# Side-chain replacements in a minibinder against DsrE

The target was the sulfur reduction protein DsrE from Candidatus Desantisbacteria.

Target sequence: MKKIAVVIYALPFNTIGNAEALRCAVGLTIEDENKVQVLFINDGVWTAASLDCQAAKNQELDKHVETLLMMEAELMAEEEALIDRGIKVDNSAIITRPRAEINQIIRNADVVIGF

Starting minibinder sequence: SLYKVSEVDMSGLSYDQRTFVKMVFKYAKRPTNEPPNVMAENILKLYPYVFGEPSERLRRAIFALADEIKEKGLSKDEILRKLADILLDILKN

Here is the predicted structure of the unmutated complex.
């Protein structure tokens, strides 16, 4: 098993940047030995908030998340970053975790990819 | 031990076709109590991610496998082997 952390920490310039990060994560799930964890930290939690929108507009991002879940990837958002920004994520697909837990996941990963 | 996607002879398949086979295998080998018809629907949802709409031939073959699983209670190993046969037949022809 290869543990891959896809860290989304920067506010993307546009919606395409959000899709690119999630598409990259999907591509990494394809190999059998890969365990993919998508981690939203710092300003990346704004992307997690945009995935929480249930309006039928962001179909491309929803498709990437659906595929990630089908491939058993995990999506996690930094609790402290959400609190500092006044964001509430109410999406069962994204798990809120303390930054210390996220830091430990990153430290234990075999591969770390930042966005 | 389960039949692995590395054992599938993907010679002659394009990169996108190999990607689809790998996605299907990763999905189908999950330990789950998912009903066979739900598995079939979800496998077919992976097709548009790589390609466009699944062909009627692919749809029929995947649902026929779902029916066979329900009727005969196929093992996970048998399901993976049959999926490989279906995908190779359809993607190569």
């Amino acid at each position: 098993m290869k543990k891959i952390a896809v860290v989304i920490y920067a506010l993307p310039f546009n919606t395409i940047g959000n899709a690119e990060a999630l598409r990259c994560a999907v591509g990494l799930t394809i190999e059998d030995e890969n365990k993919v964890q998508v981690l939203f930290i710092n300003d990346g939690v704004w992307t997690a908030a945009s995935l929480d929108c249930q309006a039928a507009k962001n179909q491309e991002l929803d498709k990437h998340v659906e595929t990630l879940l089908m491939m058993e990837a995990e999506l996690m958002a930094e609790e402290e970053a959400l609190i500092d920004r006044g964001i509430k994520v109410d999406n069962s697909a994204i798990i809120t975790r303390p930054r210390a837990e996220i830091n430990q996941i990153i430290r234990n990963a075999d591969v770390v990819i930042g966005f | 031990s389960l039949y692995k996607v590395s054992e599938v002879d993907m010679s002659g398949l394009s990169y996108d076709q190999r990607t689809f086979v790998k996605m299907v295998f990763k999905y189908a080998k999950r330990p789950t109590n998912e009903p066979p018809n739900v598995m079939a629907e979800n496998i077919l949802k992976l097709y548009p991610y790589v390609f466009g709409e699944p062909s009627e031939r692919l749809r029929r073959a995947i649902f026929a496998l779902a029916d066979e699983i329900k009727e005969k209670g196929l093992s996970k190993d048998e399901i993976l082997r049959k999926l490989a046969d279906i995908l190779l037949d359809i993607l190569k022809n």

All structures and binding outcomes described here came from computation, and none was measured.

## Step 1: L46V

L46V was predicted to reduce affinity greatly, so the starting design remained the running best. In the binder's second helix, L46 had rested against target M70 and M71, whereas the valine variant could not be placed reliably on the target. Valine is also hydrophobic but is one carbon smaller, and it may have filled too little of the space beside these methionines.

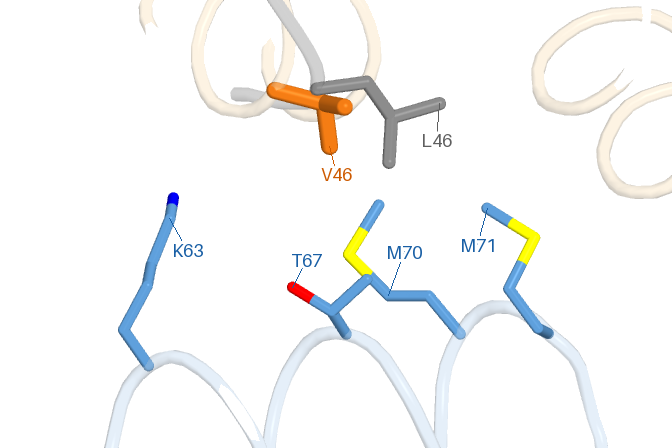
L46V is overlaid on the earlier design's pose beside target K63, T67, M70 and M71, with the old side chain gray, the new one orange and the target's residues blue. In every panel, a dashed line is a polar contact in that particular model; the text goes by what most predictions agree on, which may be fewer bonds.

## Step 2: K26I + K45F

In the model, the K26I + K45F variant engaged the target less strongly than the running best did, and it was dropped. Binder K26 had hydrogen-bonded to the backbone of target T29, E31 and N34, while binder K45 had formed a salt bridge with target E66. Neither isoleucine nor phenylalanine can make such bonds with its side chain. That was a plausible cause, but no dependable structure of the complex emerged, and the two effects could not be separated.

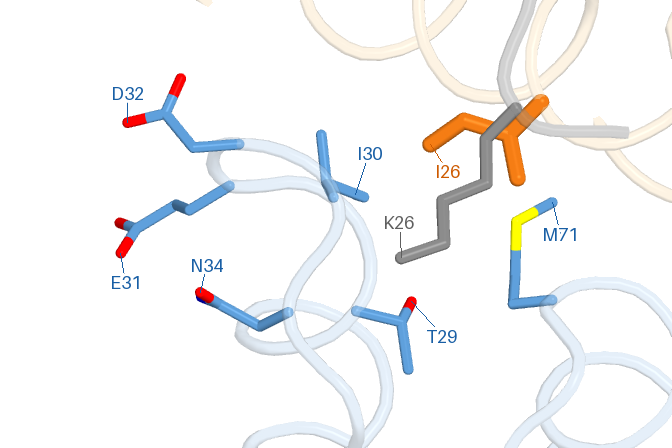
K26I is shown with target T29, I30, E31, D32, N34 and M71.

## Step 3: N42W

The prediction marked N42W as probably a far worse binder, and asparagine was kept. Binder N42, in the second helix, had lain against target M70; with tryptophan there, the binding arrangement became uncertain. Aromatic rings often pair well with methionine, but this one may have been too bulky for the available room.

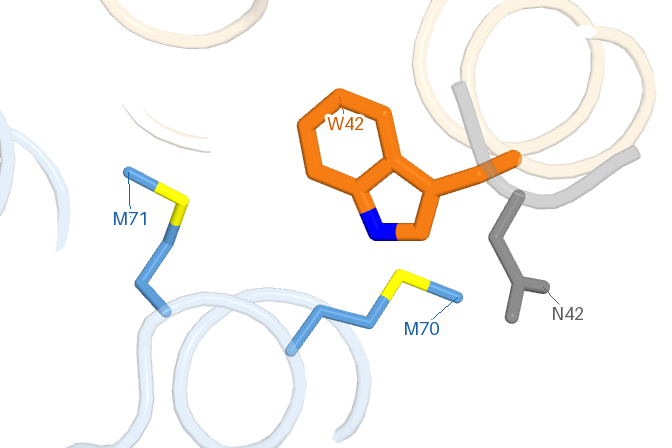
N42W is shown beside target M70 and M71.

## Step 4: T19S

With T19S, the binder appeared to hold the target more tightly in the model, and this variant became the running best. In the binder's first helix, T19 had only grazed target I30, whereas serine settled against it. Binder K45 also gained close contact with its salt-bridge partner, target E66. Removing threonine's methyl group while keeping a hydroxyl may have allowed a small adjustment in how the helices sat.

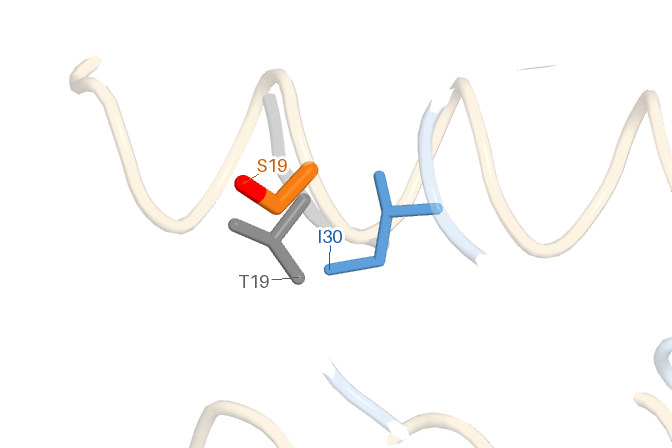
T19S is shown next to target I30.

## Step 5: S19Y + M23F

What S19Y + M23F produced was much weaker predicted binding, and neither replacement was kept. Binder S19 and M23, a turn apart on the first helix, had both touched target I30, and M23 had also reached target M71. The model found no trustworthy placement for the variant. Two aromatic rings may have crowded the surface around I30, although either alone could have been responsible.

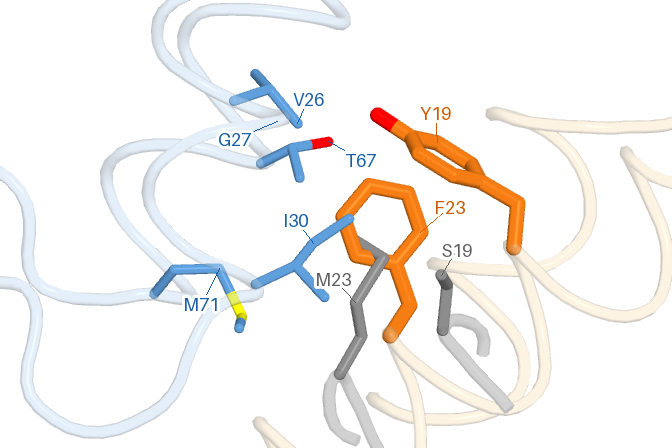
S19Y + M23F is shown with target V26, G27, I30, T67 and M71.

## Step 6: P54D + S55D

The prediction classed P54D + S55D as affinity-enhancing, and both replacements joined T19S in the running best. These binder loop positions had no lasting contact with the target before or after. At the interface, binder K26 lost its hydrogen bond to the backbone of target N34, so the contacts did not explain the gain. A change in loop conformation or overall charge was possible, but neither aspartate was tested alone.

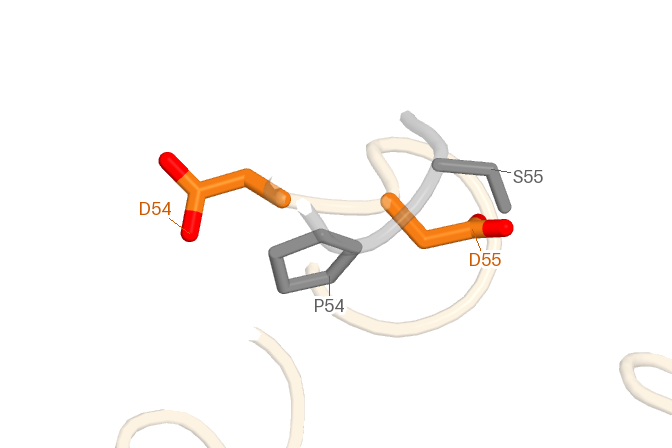
P54D + S55D is shown with no target residue near enough to draw.

## Step 7: K22G

The K22G variant was computed to engage the target far less strongly than the running best did, so lysine stayed. From the first helix, binder K22 had leaned on target I30 and formed a salt bridge with target E31. Glycine hardly reached I30 and had no charge to offer. Elsewhere, binder K26 regained its bond to the backbone of target N34, and binder K45 lost its packing against target E66.

Lysine probably suited this spot because its hydrocarbon stem could cover the isoleucine while its charged tip met the glutamate. Glycine also tends to destabilize helices.

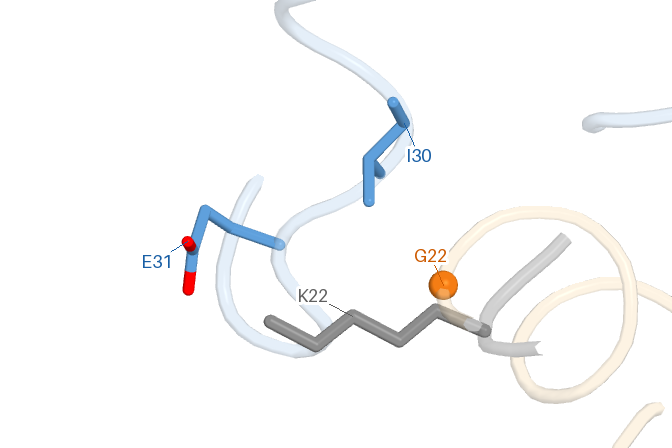
K22G is shown beside target I30 and E31.

## Step 8: K45E + L46F

K45E + L46F was modelled as probably a much poorer binder and was set aside. At binder position 45, glutamate touched target M70 but placed a negative charge near target E66, where there had been a salt bridge. Binder F46 kept leucine's contacts with target M70 and M71 and added T67.

Along the first helix, binder K26 gained contact with target T29 but lost its bond to the backbone of target E31, and binder K29 lost its salt bridge to target D32. Charge repulsion was a likely contributor, though the larger ring may also have shifted the binder.

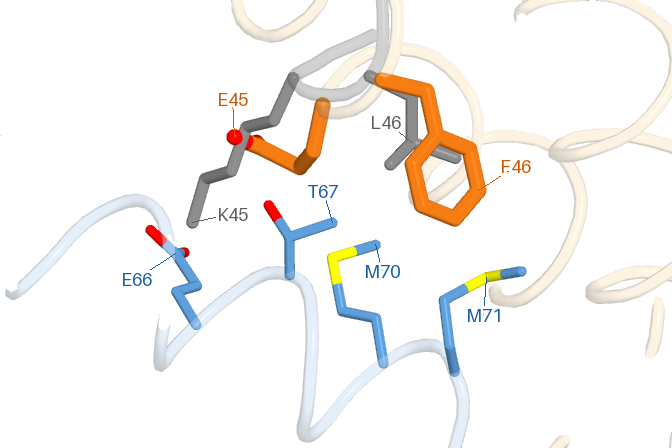
K45E + L46F is shown with target E66, T67, M70 and M71.

## Step 9: S19T + K29R

With S19T + K29R, the binder was predicted to bind less tightly, leaving the running best unchanged. Although still positive, binder R29 in the first helix lost the salt bridge to target D32 and found no stable partner. Binder K26 gained contact with target T29, and binder K45 stopped packing against target E66.

In this comparison, binder T19 sat against target I30 while S19 only brushed it, the reverse of step 4. Closeness to I30 therefore did not explain serine's advantage. Undoing T19S and losing the salt bridge could both have contributed.

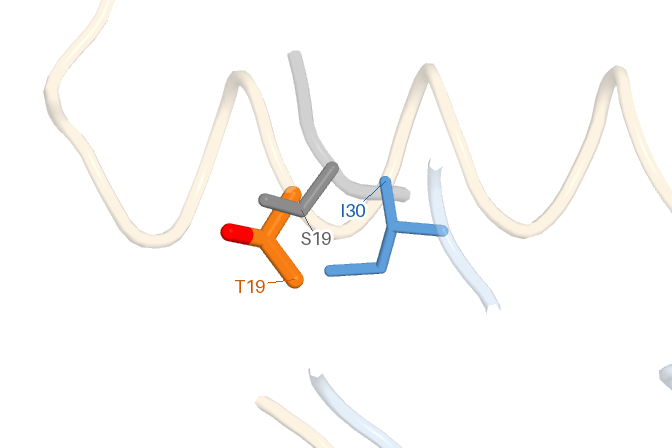
S19T is shown next to target I30.

## Step 10: Y27Q + Y49H

Y27Q + Y49H produced far weaker computed binding and was discarded. Binder Y27, in the first helix, had rested on target M70, whereas glutamine only skimmed target M71. Binder Y49, in the second helix, had nestled among target V26, K63, H64 and T67 and hydrogen-bonded to H64. Histidine instead met target E66 and M70 and hydrogen-bonded to T67.

Binder R30 gained a salt bridge with target E72, but binder K45 lost its hold on target E66, and binder K26 lost its bond to the backbone of target E31. Such scattered changes suggested that the binder had slid without its two tyrosines to seat it.

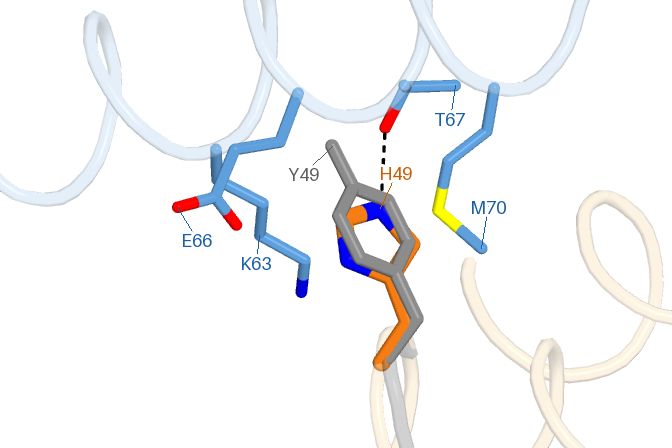
Y49H is shown with target K63, E66, T67 and M70, with the old binder overlaid on the new pose.

## Step 11: P48E

P48E was predicted to enhance affinity and was carried into the running best. Binder P48, in the second helix, had made no consistent contact with the target. Glutamate came just within reach of target K63, and binder K26 recovered its hydrogen bond to the backbone of target N34. A negative charge near that lysine may have helped, although no salt bridge appeared. Removing proline, which lacks a backbone amide hydrogen, may also have steadied the helix.

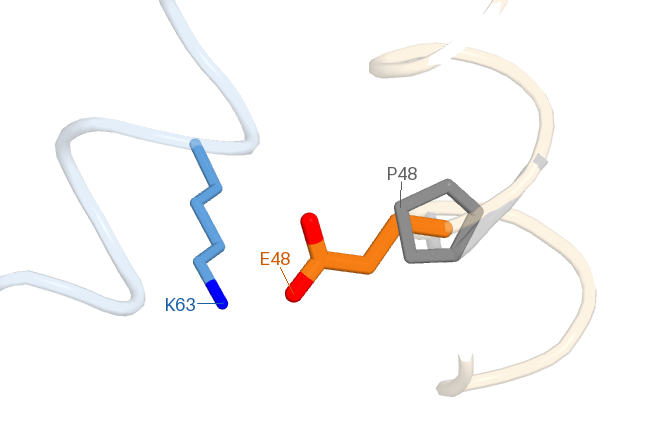
P48E is shown near target K63.

## Step 12: L46Y + Y49F

The L46Y + Y49F variant engaged the target much less strongly in the model than the running best did, and it was not retained. Its position on the target was too uncertain for new contacts to be read. Tyrosine at binder position 46 would bring bulk and a polar hydroxyl to where leucine had met target M70 and M71. Phenylalanine at binder position 49 would lack the hydroxyl for bonding to target H64. Either change, or both, could have caused the loss.

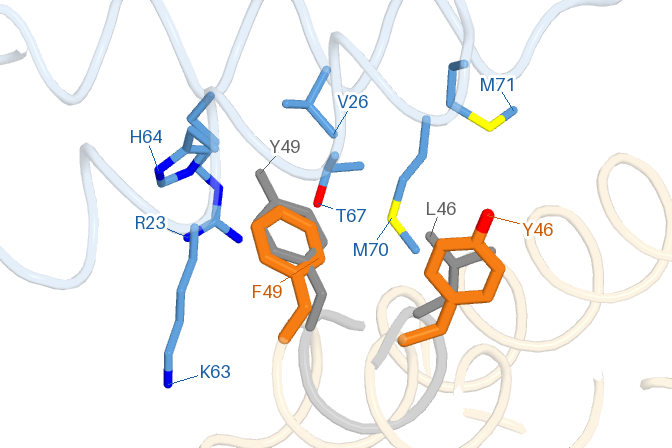
L46Y + Y49F is shown with target R23, V26, K63, H64, T67, M70 and M71.

## Step 13: K26R

K26R was probably a neutral change for predicted binding, and the running best kept lysine. Binder K26 had bonded to the backbone of target T29, E31 and N34 while lying against D32 and M71. Arginine bonded to the backbone of target T29, N34 and M71, lay against E33 and M71, and formed a salt bridge with E72. Both side chains are long, positive hydrogen-bond donors, and the new interactions seemed to balance those given up.

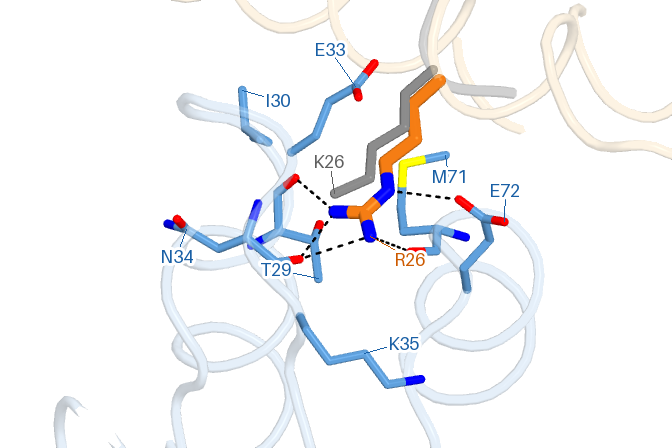
K26R is shown among target T29, I30, E33, N34, K35, M71 and E72.

## Step 14: S19L + K45R

With S19L + K45R, the modelled binder appeared to hold the target less tightly, so both replacements were dropped. Binder L19 made fuller contact with target I30 than serine had. Binder R45 preserved the salt bridge to target E66 but no longer packed against it, and binder K22 lost its salt bridge to target E31. Leucine may have disturbed K22, a helical turn away, but its effect could not be separated from that of arginine.

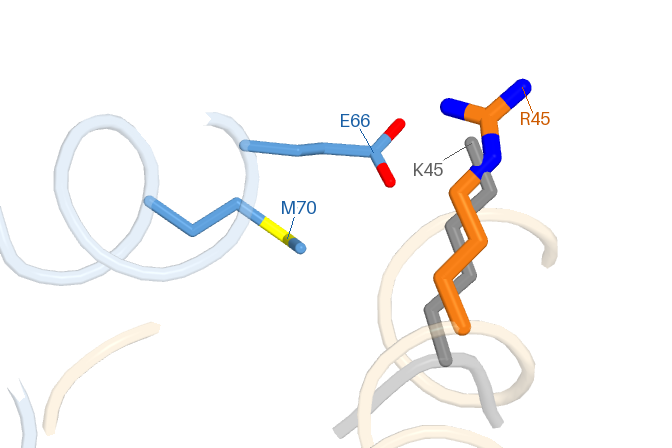
K45R is shown beside target E66 and M70.

## Step 15: L46I

What L46I produced was essentially unaltered predicted binding, and leucine was retained. Binder I46 still touched target M70 but no longer M71, so that contact seemed dispensable at this position. Isoleucine branches near the backbone as valine does, yet matches leucine in size. This suggested that valine's difficulty in step 1 came more from lost volume than from branching.

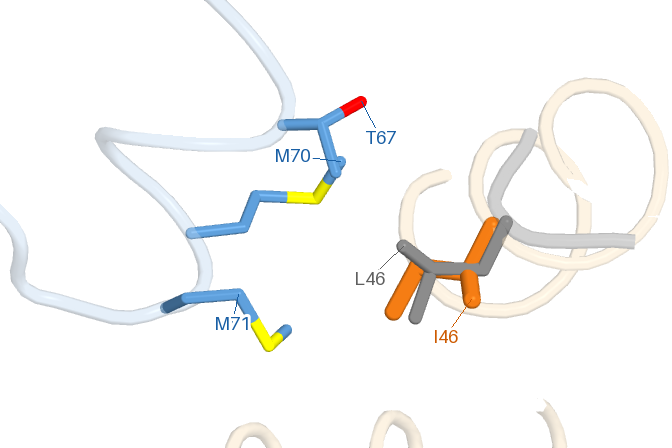
L46I is shown with target T67, M70 and M71.

## Step 16: K22G

K22G, now made in a binder carrying P48E, was predicted to reduce affinity and was not adopted. As before, glycine gave up the salt bridge with target E31 and kept only a glancing contact with target I30. The penalty was less severe than in step 7, but its recurrence supported a role for this lysine in both backgrounds.

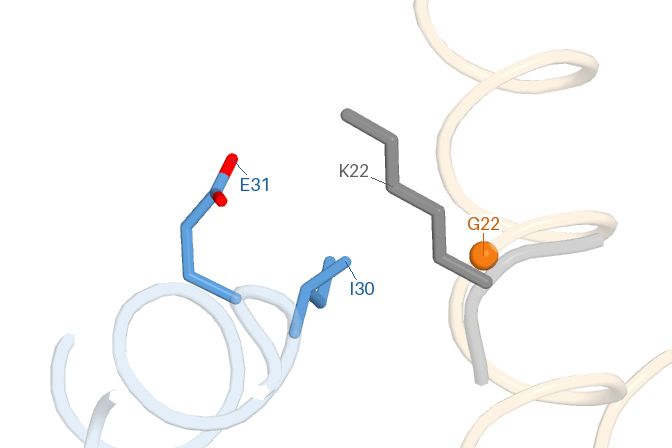
K22G is shown with target I30 and E31.

## The resulting design

The overall best design carried T19S + P48E + P54D + S55D. It was predicted to bind far better than the starting design, and its interface was modelled with confidence.

Final sequence: SLYKVSEVDMSGLSYDQRSFVKMVFKYAKRPTNEPPNVMAENILKLYEYVFGEDDERLRRAIFALADEIKEKGLSKDEILRKLADILLDILKN

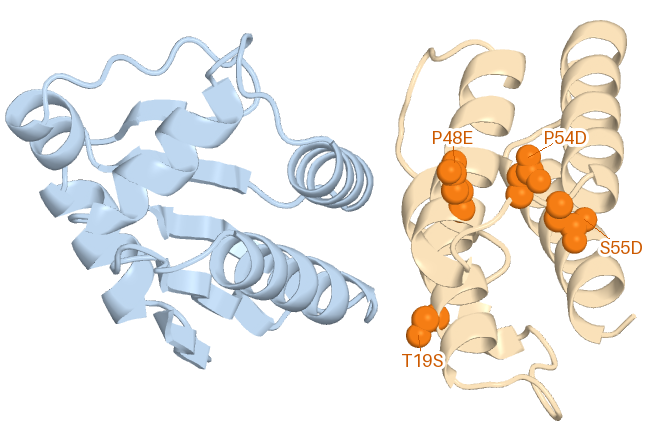
The whole final complex is shown with the target pale blue, the binder pale orange and the side chains that differ from the start as orange spheres.

## What this target wants from a binder

The predictions favored two helices that covered the target's hydrophobic I30, M70 and M71, with lysines meeting the acidic residues nearby. On the binder's first helix, M23 lay against target I30 and M71, and Y27 against target M70. Binder K22 paired with target E31, and binder K29 with target D32. Position 26 suited a long, positive donor to the target's backbone, either lysine or arginine. In the following loop, binder R30 touched target E72, though it was never varied.

On the second helix, the predictions favored compact asparagine over tryptophan at position 42, and leucine or isoleucine at 46, both beside target M70. Binder K45 paired with target E66, while binder Y49 supplied a ring for target V26, K63, H64 and T67 and a hydrogen bond to H64. Support for binder M23, Y27, K29, K45 and Y49 was less direct, since each was replaced only alongside another residue.

The predicted gains came from outside these main contacts: a small serine at binder position 19, glutamate at 48 near target K63, and the aspartate pair in the loop at 54 and 55. The clearest things to avoid were glycine at 22, tryptophan at 42 and valine at 46. Paired replacements also argued against aromatic bulk at 19, 23 and 46, against losing the positive charges at 26 and 45, and against giving up the tyrosines at 27 and 49.